Student: The target is the Geobacter flagellar protein FlgN: MSMTLGDLLVDAERQSSLLLQEAEKLLRDLDIIADDELAQLLARRQEIVDWFQNFDVRLYDCMDGSPDAQAAVAKFRICQKETMERILEIDAMTVALAKGRLASIGDALAACAKEAKVLSAYGETVGGTRRHRLDSVL

The starting design is an antibody Fv: VH: QVQLQESGPGLVKPSETLSLTCAVSGYSISSYGSLGWIRQPPGKGLEWIGSISRYGSTYYNPSLKSRVTISVDTSKNQFSLKLSSVTAADTAVYYCAGITYWYYGIDNWGQGTLVTVSS VL: QSVLTQPPSVSAAPGQKVTISCSGSSSNIGDYDISWYQQLPGTAPKRLIYDNSNRASGIPDRFSGSKSGTSATLGITGLQTGDEADYYCGTLEGSNAIVFGGGTKLEIK

Modelled complex:
Amino acid sequence: MSMTLGDLLVDAERQSSLLLQEAEKLLRDLDIIADDELAQLLARRQEIVDWFQNFDVRLYDCMDGSPDAQAAVAKFRICQKETMERILEIDAMTVALAKGRLASIGDALAACAKEAKVLSAYGETVGGTRRHRLDSVL
Amino acid sequence: QVQLQESGPGLVKPSETLSLTCAVSGYSISSYGSLGWIRQPPGKGLEWIGSISRYGSTYYNPSLKSRVTISVDTSKNQFSLKLSSVTAADTAVYYCAGITYWYYGIDNWGQGTLVTVSS
Amino acid sequence: QSVLTQPPSVSAAPGQKVTISCSGSSSNIGDYDISWYQQLPGTAPKRLIYDNSNRASGIPDRFSGSKSGTSATLGITGLQTGDEADYYCGTLEGSNAIVFGGGTKLEIK
């Protein structure tokens, strides 16, 4: 069964909409998403990207060269560009949040390292003189 | 404010063609990915009649397929339904519908118009 | 016969919680996101939930939605008398058709 140009463009728009949906979901859930959920989300995004592999060939095979076909493809390219621009905008927000979260983790780890260094220095002082006090306290 | 409003005859005789128009205000119908018609017989549930994509592909409920035609007039910001060979079973409230992205569901519903099929 | 199965009615007291189920198959709820619609008496349906769990604009957070496998659930907490309505689930069937549940009448007693 041959697919009409209209059906192909509907399917392509649906795939682009799925990609937008995945981008929105990741931005919304970035702070709470588990590692395996993130991996599954990224895998679904890759499947959508893979669906567009050879799309130009499939598009060409469906076109009859008519003015109606050319108009439909032109409309699709405009809509597709708008959707891709929105996805890129959302992805940029996600990257900014991820960088902010990574910086916060780095600050927390640095604070933990500073605490460990203070406790180690305190333990060295306690271990010398305070080993007797630490034993008496315990 | 986006509004969808159905118009057409409220009474149609058996075997004739039911013809409805949906006028859209506050939004371009070209911005919907799909435009559709849903009906609801009195006291019954919702039944999808059919849809037309922005690319002109039509999809119809198999139980109605041979009797349904959906068309778009972008210059008037309107789309239409024709249902041929009607019977009393086609008496229902008819809603037009707009769908921006498929995962949005039906974004906008029309107000609904009762069409009665009676002799 | 609706493609998606909903209970014909549910009832609860004001302030309580209710859930409304929607059961389908792999070719609809399994593959596609579900939406929920509220139809107040004498009015057109209104979208409550789309994309399984997202609230439409202006819908209070006491409305919630979820999907698991081929089933979906609408949750309503803090029930008010104004919530008395028919509730429909809807989704795609086989990518190109729209299908609805049979509707659930919510009665507030």

How does it sit?

Tutor: Against a helical face. Structures and outcomes here are all predictions, with no measured affinities behind them. Numbering is sequential along each chain; H: and L: mark the heavy and light chains, and target residues have no prefix. CDR-H2 covers D7, L9, V10, E13, K75, F76 and C79. CDR-H3 runs from R14 to E24, while the light chain reaches R14 and Q21.

Student: What about H:S53T + H:Y55L + H:W102Y? H:S53 grazes V10, H:W102 rests on R14 and L18, and H:Y55 contacts L9, V10, K75 and F76 and hydrogen-bonds to E13.

Tutor: This candidate is predicted to impair binding severely, with no reliable pose. Shrinking two aromatics may remove too much packing.

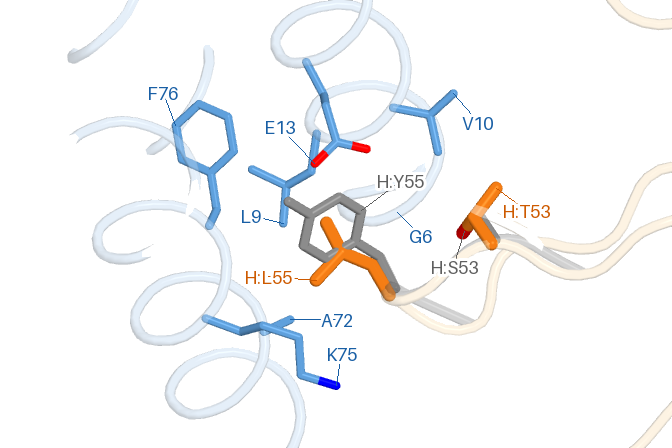
H:Y55L + H:S53T, overlaid on the parent's pose near V10, E13 and F76, with old side chains gray, new ones orange and target residues blue. Each close-up shows one of several predicted models, with close polar atoms joined by dashes; a bond that most other predictions lack is treated as absent in the text.

Student: And H:Y101D + H:W102Y + L:D51G? H:Y101 lies against L20, H:W102 against R14 and L18, and L:D51 hydrogen-bonds to Q21.

Tutor: The combination is predicted to be damaging. H:D101 bonds to S17, but H:Y102 only skims V10 and R14, L:G51 lets go of Q21, and H:Y103 loses its E24 bond. The losses probably outweigh the gain.

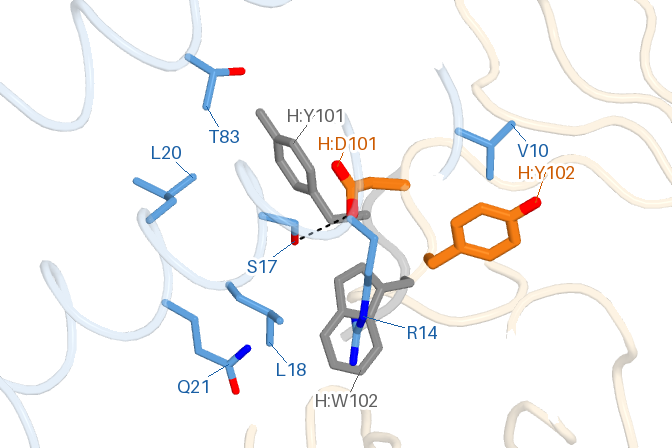
H:W102Y + H:Y101D beside R14, S17 and L20.

Student: H:Y55R + H:Y103S + L:N54S? H:Y55 covers the L9, V10 and F76 patch, H:Y103 touches S17 and Q21 and bonds to E24, and L:N54 brushes R28.

Tutor: They are predicted to be highly damaging, and no convincing complex forms. Charge may suit that greasy patch poorly, and serine lacks tyrosine's reach.

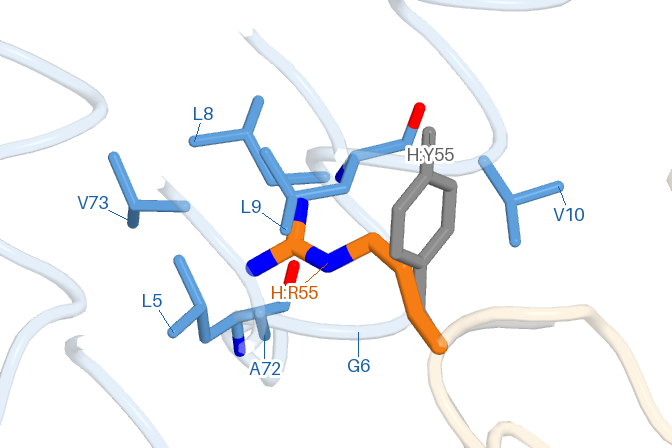
H:Y55R, overlaid on the parent's pose near L9 and V10.

Student: H:G33 hardly meets E13, and L:L92 hardly meets R14. What does H:G33L + L:L92E do?

Tutor: It is predicted to be tolerated, with no real gain, so the parent sequence stays. H:L33 packs against E13 and L:E92 forms a salt bridge with R14. Losing the H:W102 contact with L18 and the L:S95 backbone bond to R14 may offset that.

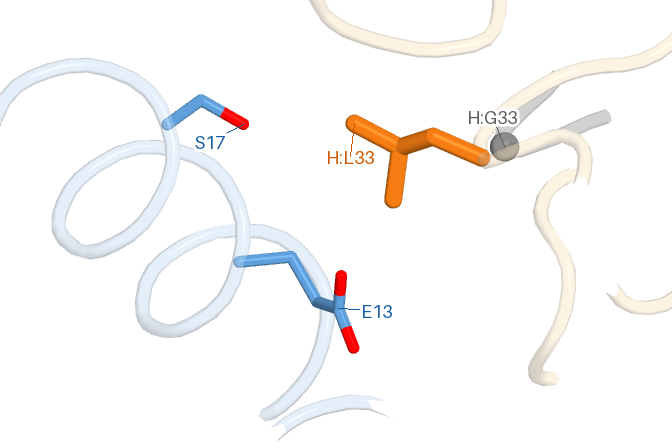
H:G33L beside E13 and S17.

Student: Consider H:Y55M + H:S57P. H:Y55 covers the hydrophobic patch and bonds to E13; H:S57 bonds to D7.

Tutor: This pair is predicted to improve binding and becomes the parent sequence. H:M55 keeps tyrosine's packing partners, and H:P57 settles against G6 and V10. Both old hydrogen bonds go, as does the one from H:Y59 to D7, suggesting that nonpolar fit matters more here.

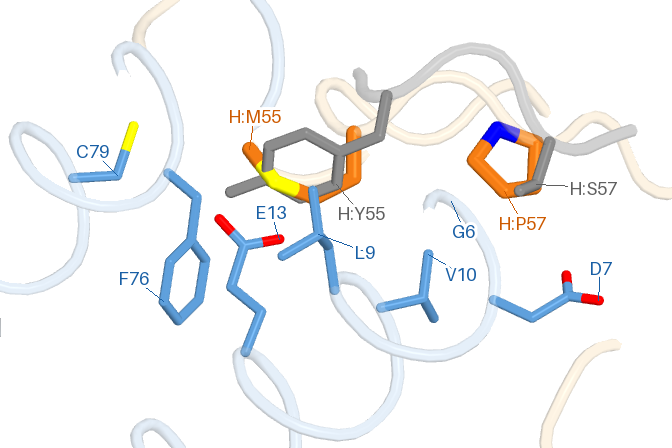
H:Y55M + H:S57P near G6, L9, V10 and F76.

Student: And H:G33L + H:D107E + L:L92E? H:G33 and L:L92 still only graze E13 and R14, and H:D107 has no lasting target contact.

Tutor: These are predicted to be advantageous, and all three carry forward. The E13 packing and R14 salt bridge return, while H:E107 stays off the target. The earlier neutral pair now has both a different background and a third change, so either could explain the difference.

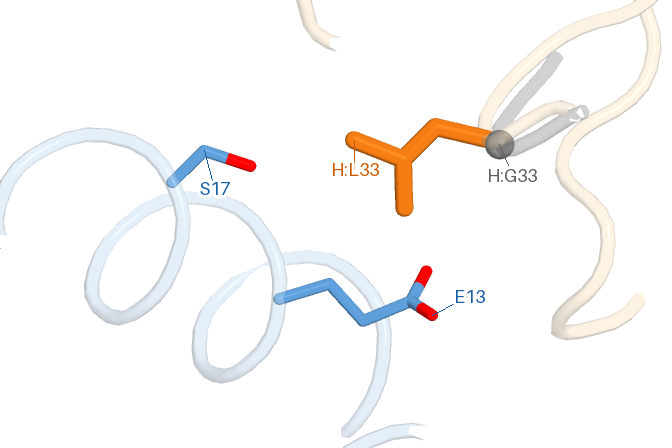
H:G33L next to E13 and S17.

Student: H:R54K + H:Y101I? H:R54 salt-bridges E13, touches C79 and has a backbone bond to K75; H:Y101 leans on L20.

Tutor: That is predicted to impair binding sharply. H:K54 retains K75 and C79 but loses E13, H:I101 scarcely reaches L20, and H:Y104 loses a bond to E24. Equal charge apparently does not replace arginine's geometry, though either change could be responsible.

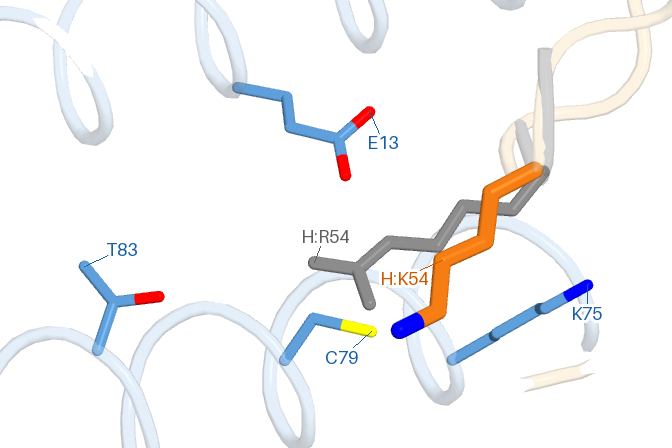
H:R54K among E13, K75 and C79.

Student: How about H:S30D + H:Y59L + L:S95Y? H:S30 makes no regular contact, H:Y59 skims D7 and V10, and L:S95 skims R14.

Tutor: The set is predicted to be very damaging, leaving the pose uncertain. Such light contacts do not explain why.

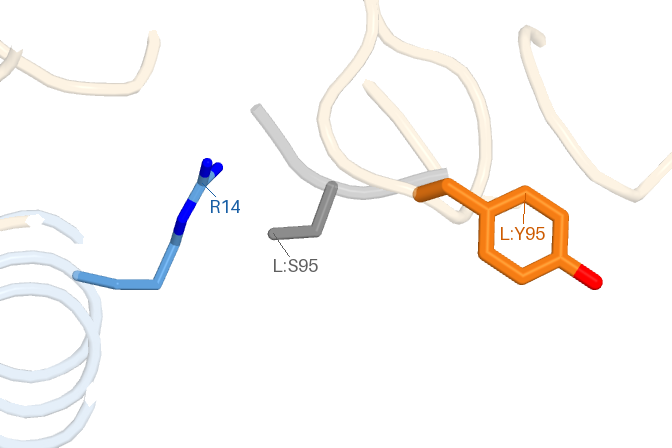
L:S95Y, overlaid on the parent's pose near R14.

Student: H:Y59F + H:Y104H? H:Y59 lightly touches D7 and V10, and H:Y104 hydrogen-bonds to E24.

Tutor: These are predicted to impair binding greatly, with no dependable pose. Both remove a hydroxyl near an acid, and histidine may be too short for E24.

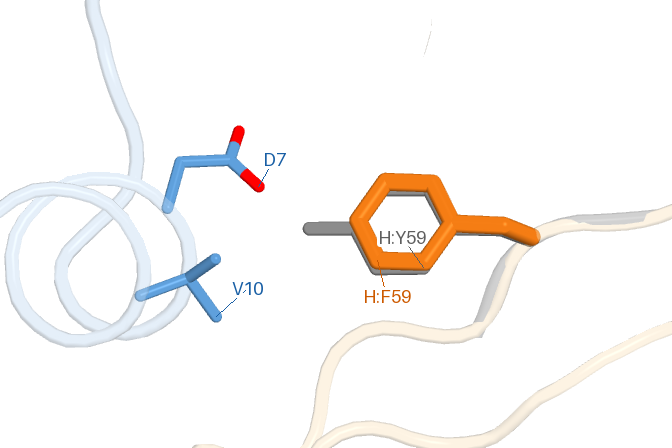
H:Y59F, overlaid on the parent's pose near D7 and V10.

Student: What of H:Y59I + L:D33S + L:N54Y? H:Y59 borders D7 and V10, L:D33 bonds to Q21, and L:N54 borders R28.

Tutor: The candidate is predicted to be severely damaging and finds no clear placement. Serine may fall short of Q21, although H:Y59 is also gone again.

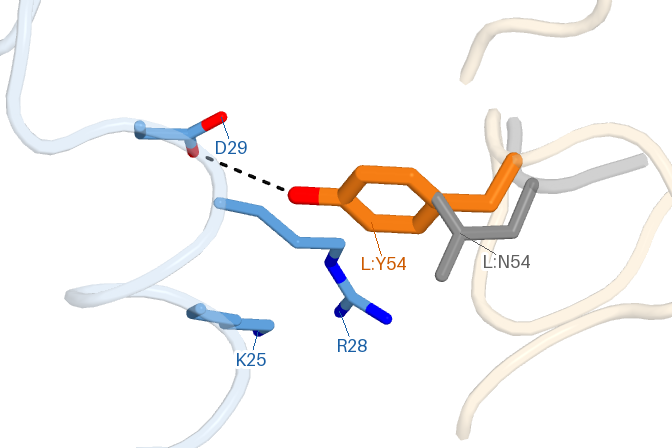
L:N54Y near K25, R28 and D29.

Student: H:M55F + H:Y101S + L:D33S? H:M55 covers L9, V10, E13, K75 and F76, H:Y101 touches L20, and L:D33 holds Q21.

Tutor: Together they are predicted to impair binding heavily; the pose is unresolved. Tyrosine fits at H:55 in the starting design, so I suspect the two serines more than the ring.

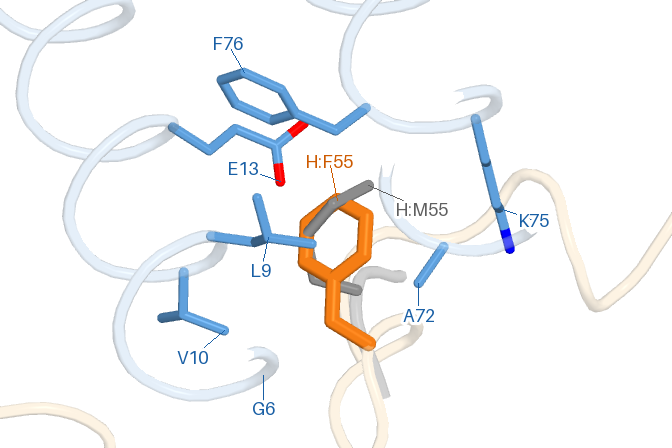
H:M55F near L9, V10 and F76.

Student: Take H:L35W + H:Y101E + L:A97N. Only H:Y101 has a steady target contact, with L20.

Tutor: This is predicted to improve binding, giving a new parent sequence. H:E101 keeps L20 and adds a hydrogen bond to S17, plausibly because glutamate offers both a carbon stem and a polar tip. H:M55 slips off E13 and K75, and L:N96 loses a bond to R14. H:W35 and L:N97 stay off the target but could help indirectly.

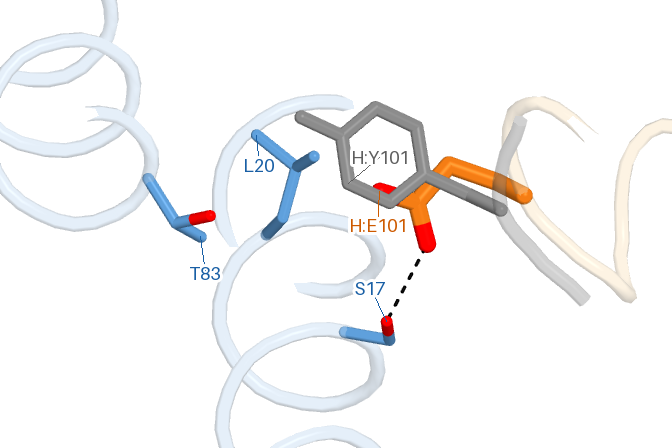
H:Y101E beside S17 and L20.

Student: H:P57S + H:E101I + L:D33S? H:P57 rests on G6 and V10, H:E101 engages S17 and L20, and L:D33 bonds to Q21.

Tutor: They are predicted to be strongly damaging, without a trustworthy pose. Isoleucine's side chain cannot hydrogen-bond, and both serines may give up useful contacts.

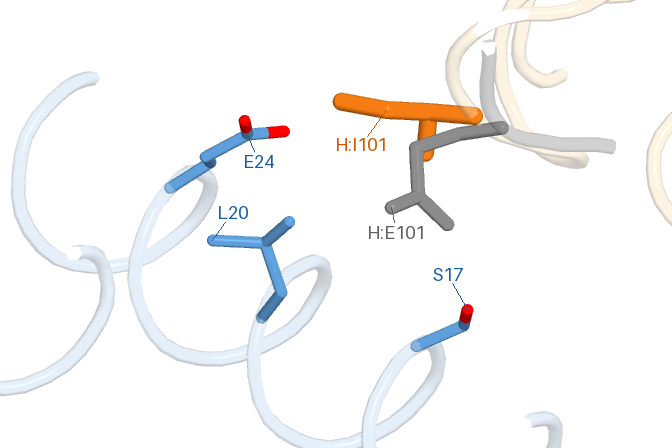
H:E101I, overlaid on the parent's pose near S17 and L20.

Student: And H:R54K + H:M55K + H:Y103H? H:R54 pairs with E13, H:M55 covers L9, V10 and F76, and H:Y103 packs against and bonds to Q21 and E24.

Tutor: This trio is predicted to impair binding drastically, and no credible pose emerges. It disturbs three central contacts, and lysine probably suits the hydrophobic patch poorly.

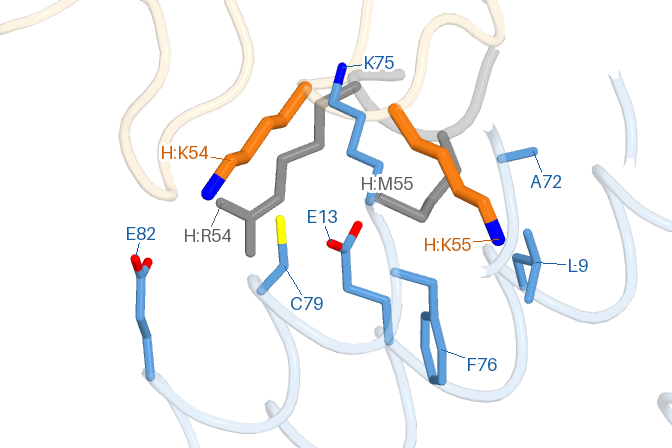
H:M55K + H:R54K, overlaid on the parent's pose near L9, E13 and F76.

Student: H:Y104V + L:N54Y + L:E92D? H:Y104 bonds to E24, L:N54 brushes R28, and L:E92 salt-bridges R14.

Tutor: The result is predicted to be damaging. L:Y54 packs against R28 and bonds to D29, and L:D92 keeps the salt bridge, but H:V104 loses the target. That missing E24 bond is the likeliest cost.

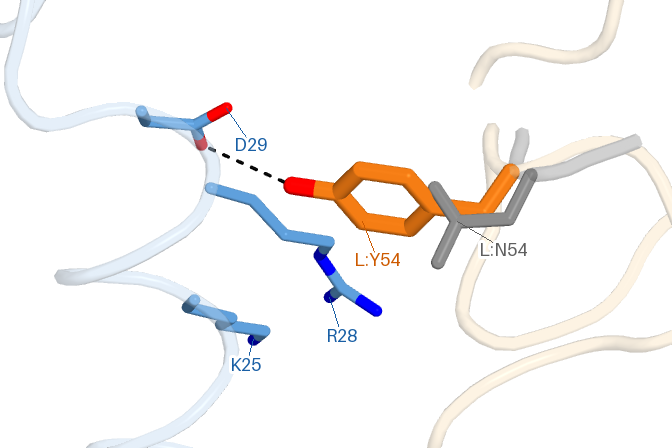
L:N54Y beside R28 and D29.

Student: What about H:Y59R + L:E92S? H:Y59 grazes D7 and V10, while L:E92 pairs with R14.

Tutor: The pair is predicted to impair binding badly, with no settled pose. It removes an acid from beside R14 and adds a potentially repelling positive charge nearby.

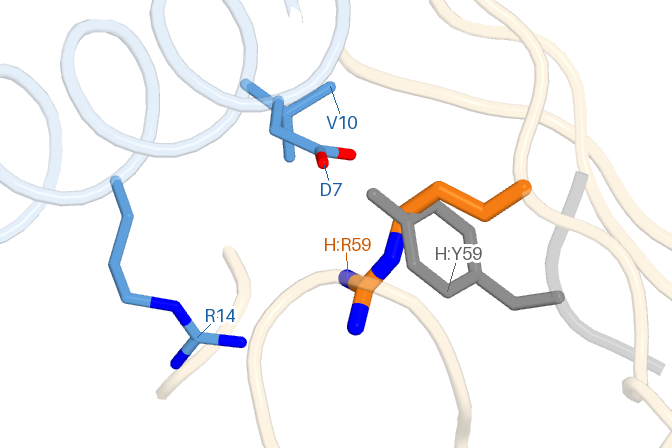
H:Y59R near D7, V10 and R14.

Student: H:L33F + H:Y103Q + L:N54R? H:L33 lies against E13, H:Y103 grips Q21 and E24, and L:N54 skims R28.

Tutor: These are predicted to be very damaging. H:F33 still touches E13, but H:Q103 trades Q21 and E24 for L18, and L:R54 puts like charge beside R28. Lost hydrogen bonds and repulsion probably both contribute.

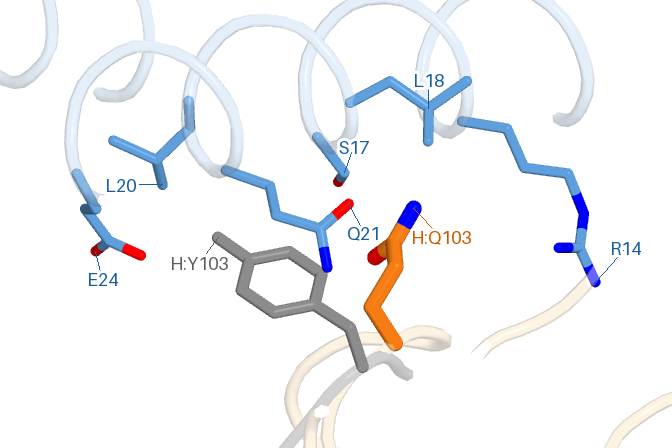
H:Y103Q near L18, Q21 and E24.

Student: Which design comes out best, and what does this target want?

Tutor: The one carrying H:G33L + H:L35W + H:Y55M + H:S57P + H:Y101E + H:D107E + L:L92E + L:A97N, predicted to bind far better than the start, in a well-defined pose: VH: QVQLQESGPGLVKPSETLSLTCAVSGYSISSYLSWGWIRQPPGKGLEWIGSISRMGPTYYNPSLKSRVTISVDTSKNQFSLKLSSVTAADTAVYYCAGITEWYYGIENWGQGTLVTVSS VL: QSVLTQPPSVSAAPGQKVTISCSGSSSNIGDYDISWYQQLPGTAPKRLIYDNSNRASGIPDRFSGSKSGTSATLGITGLQTGDEADYYCGTEEGSNNIVFGGGTKLEIK

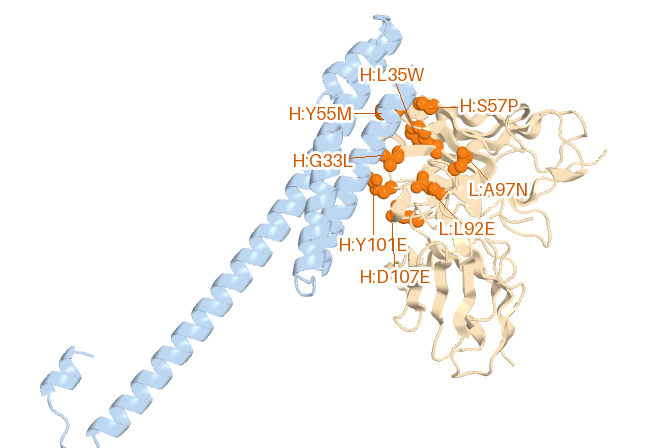
The final complex, with the target pale blue, the binder pale orange and changed side chains as orange spheres.

Tutor: The predictions favor nonpolar packing over G6, L9, V10 and F76, from methionine at H:55 and proline at H:57. E13 takes arginine at H:54 and leucine at H:33. R14 takes an acid at L:92 and tryptophan at H:102. Glutamate at H:101 serves both S17 and L20, while Q21 and E24 take hydrogen bonds from aspartates at L:33 and L:51 and tyrosines at H:103 and H:104.

They disfavor positive charge at H:55 or beside R28, lysine at H:54, and shortening the Q21 and E24 partners. Every candidate replacing H:Y59 also fares badly, despite its light contact. Since the changes always come in groups, each single-position preference remains an inference.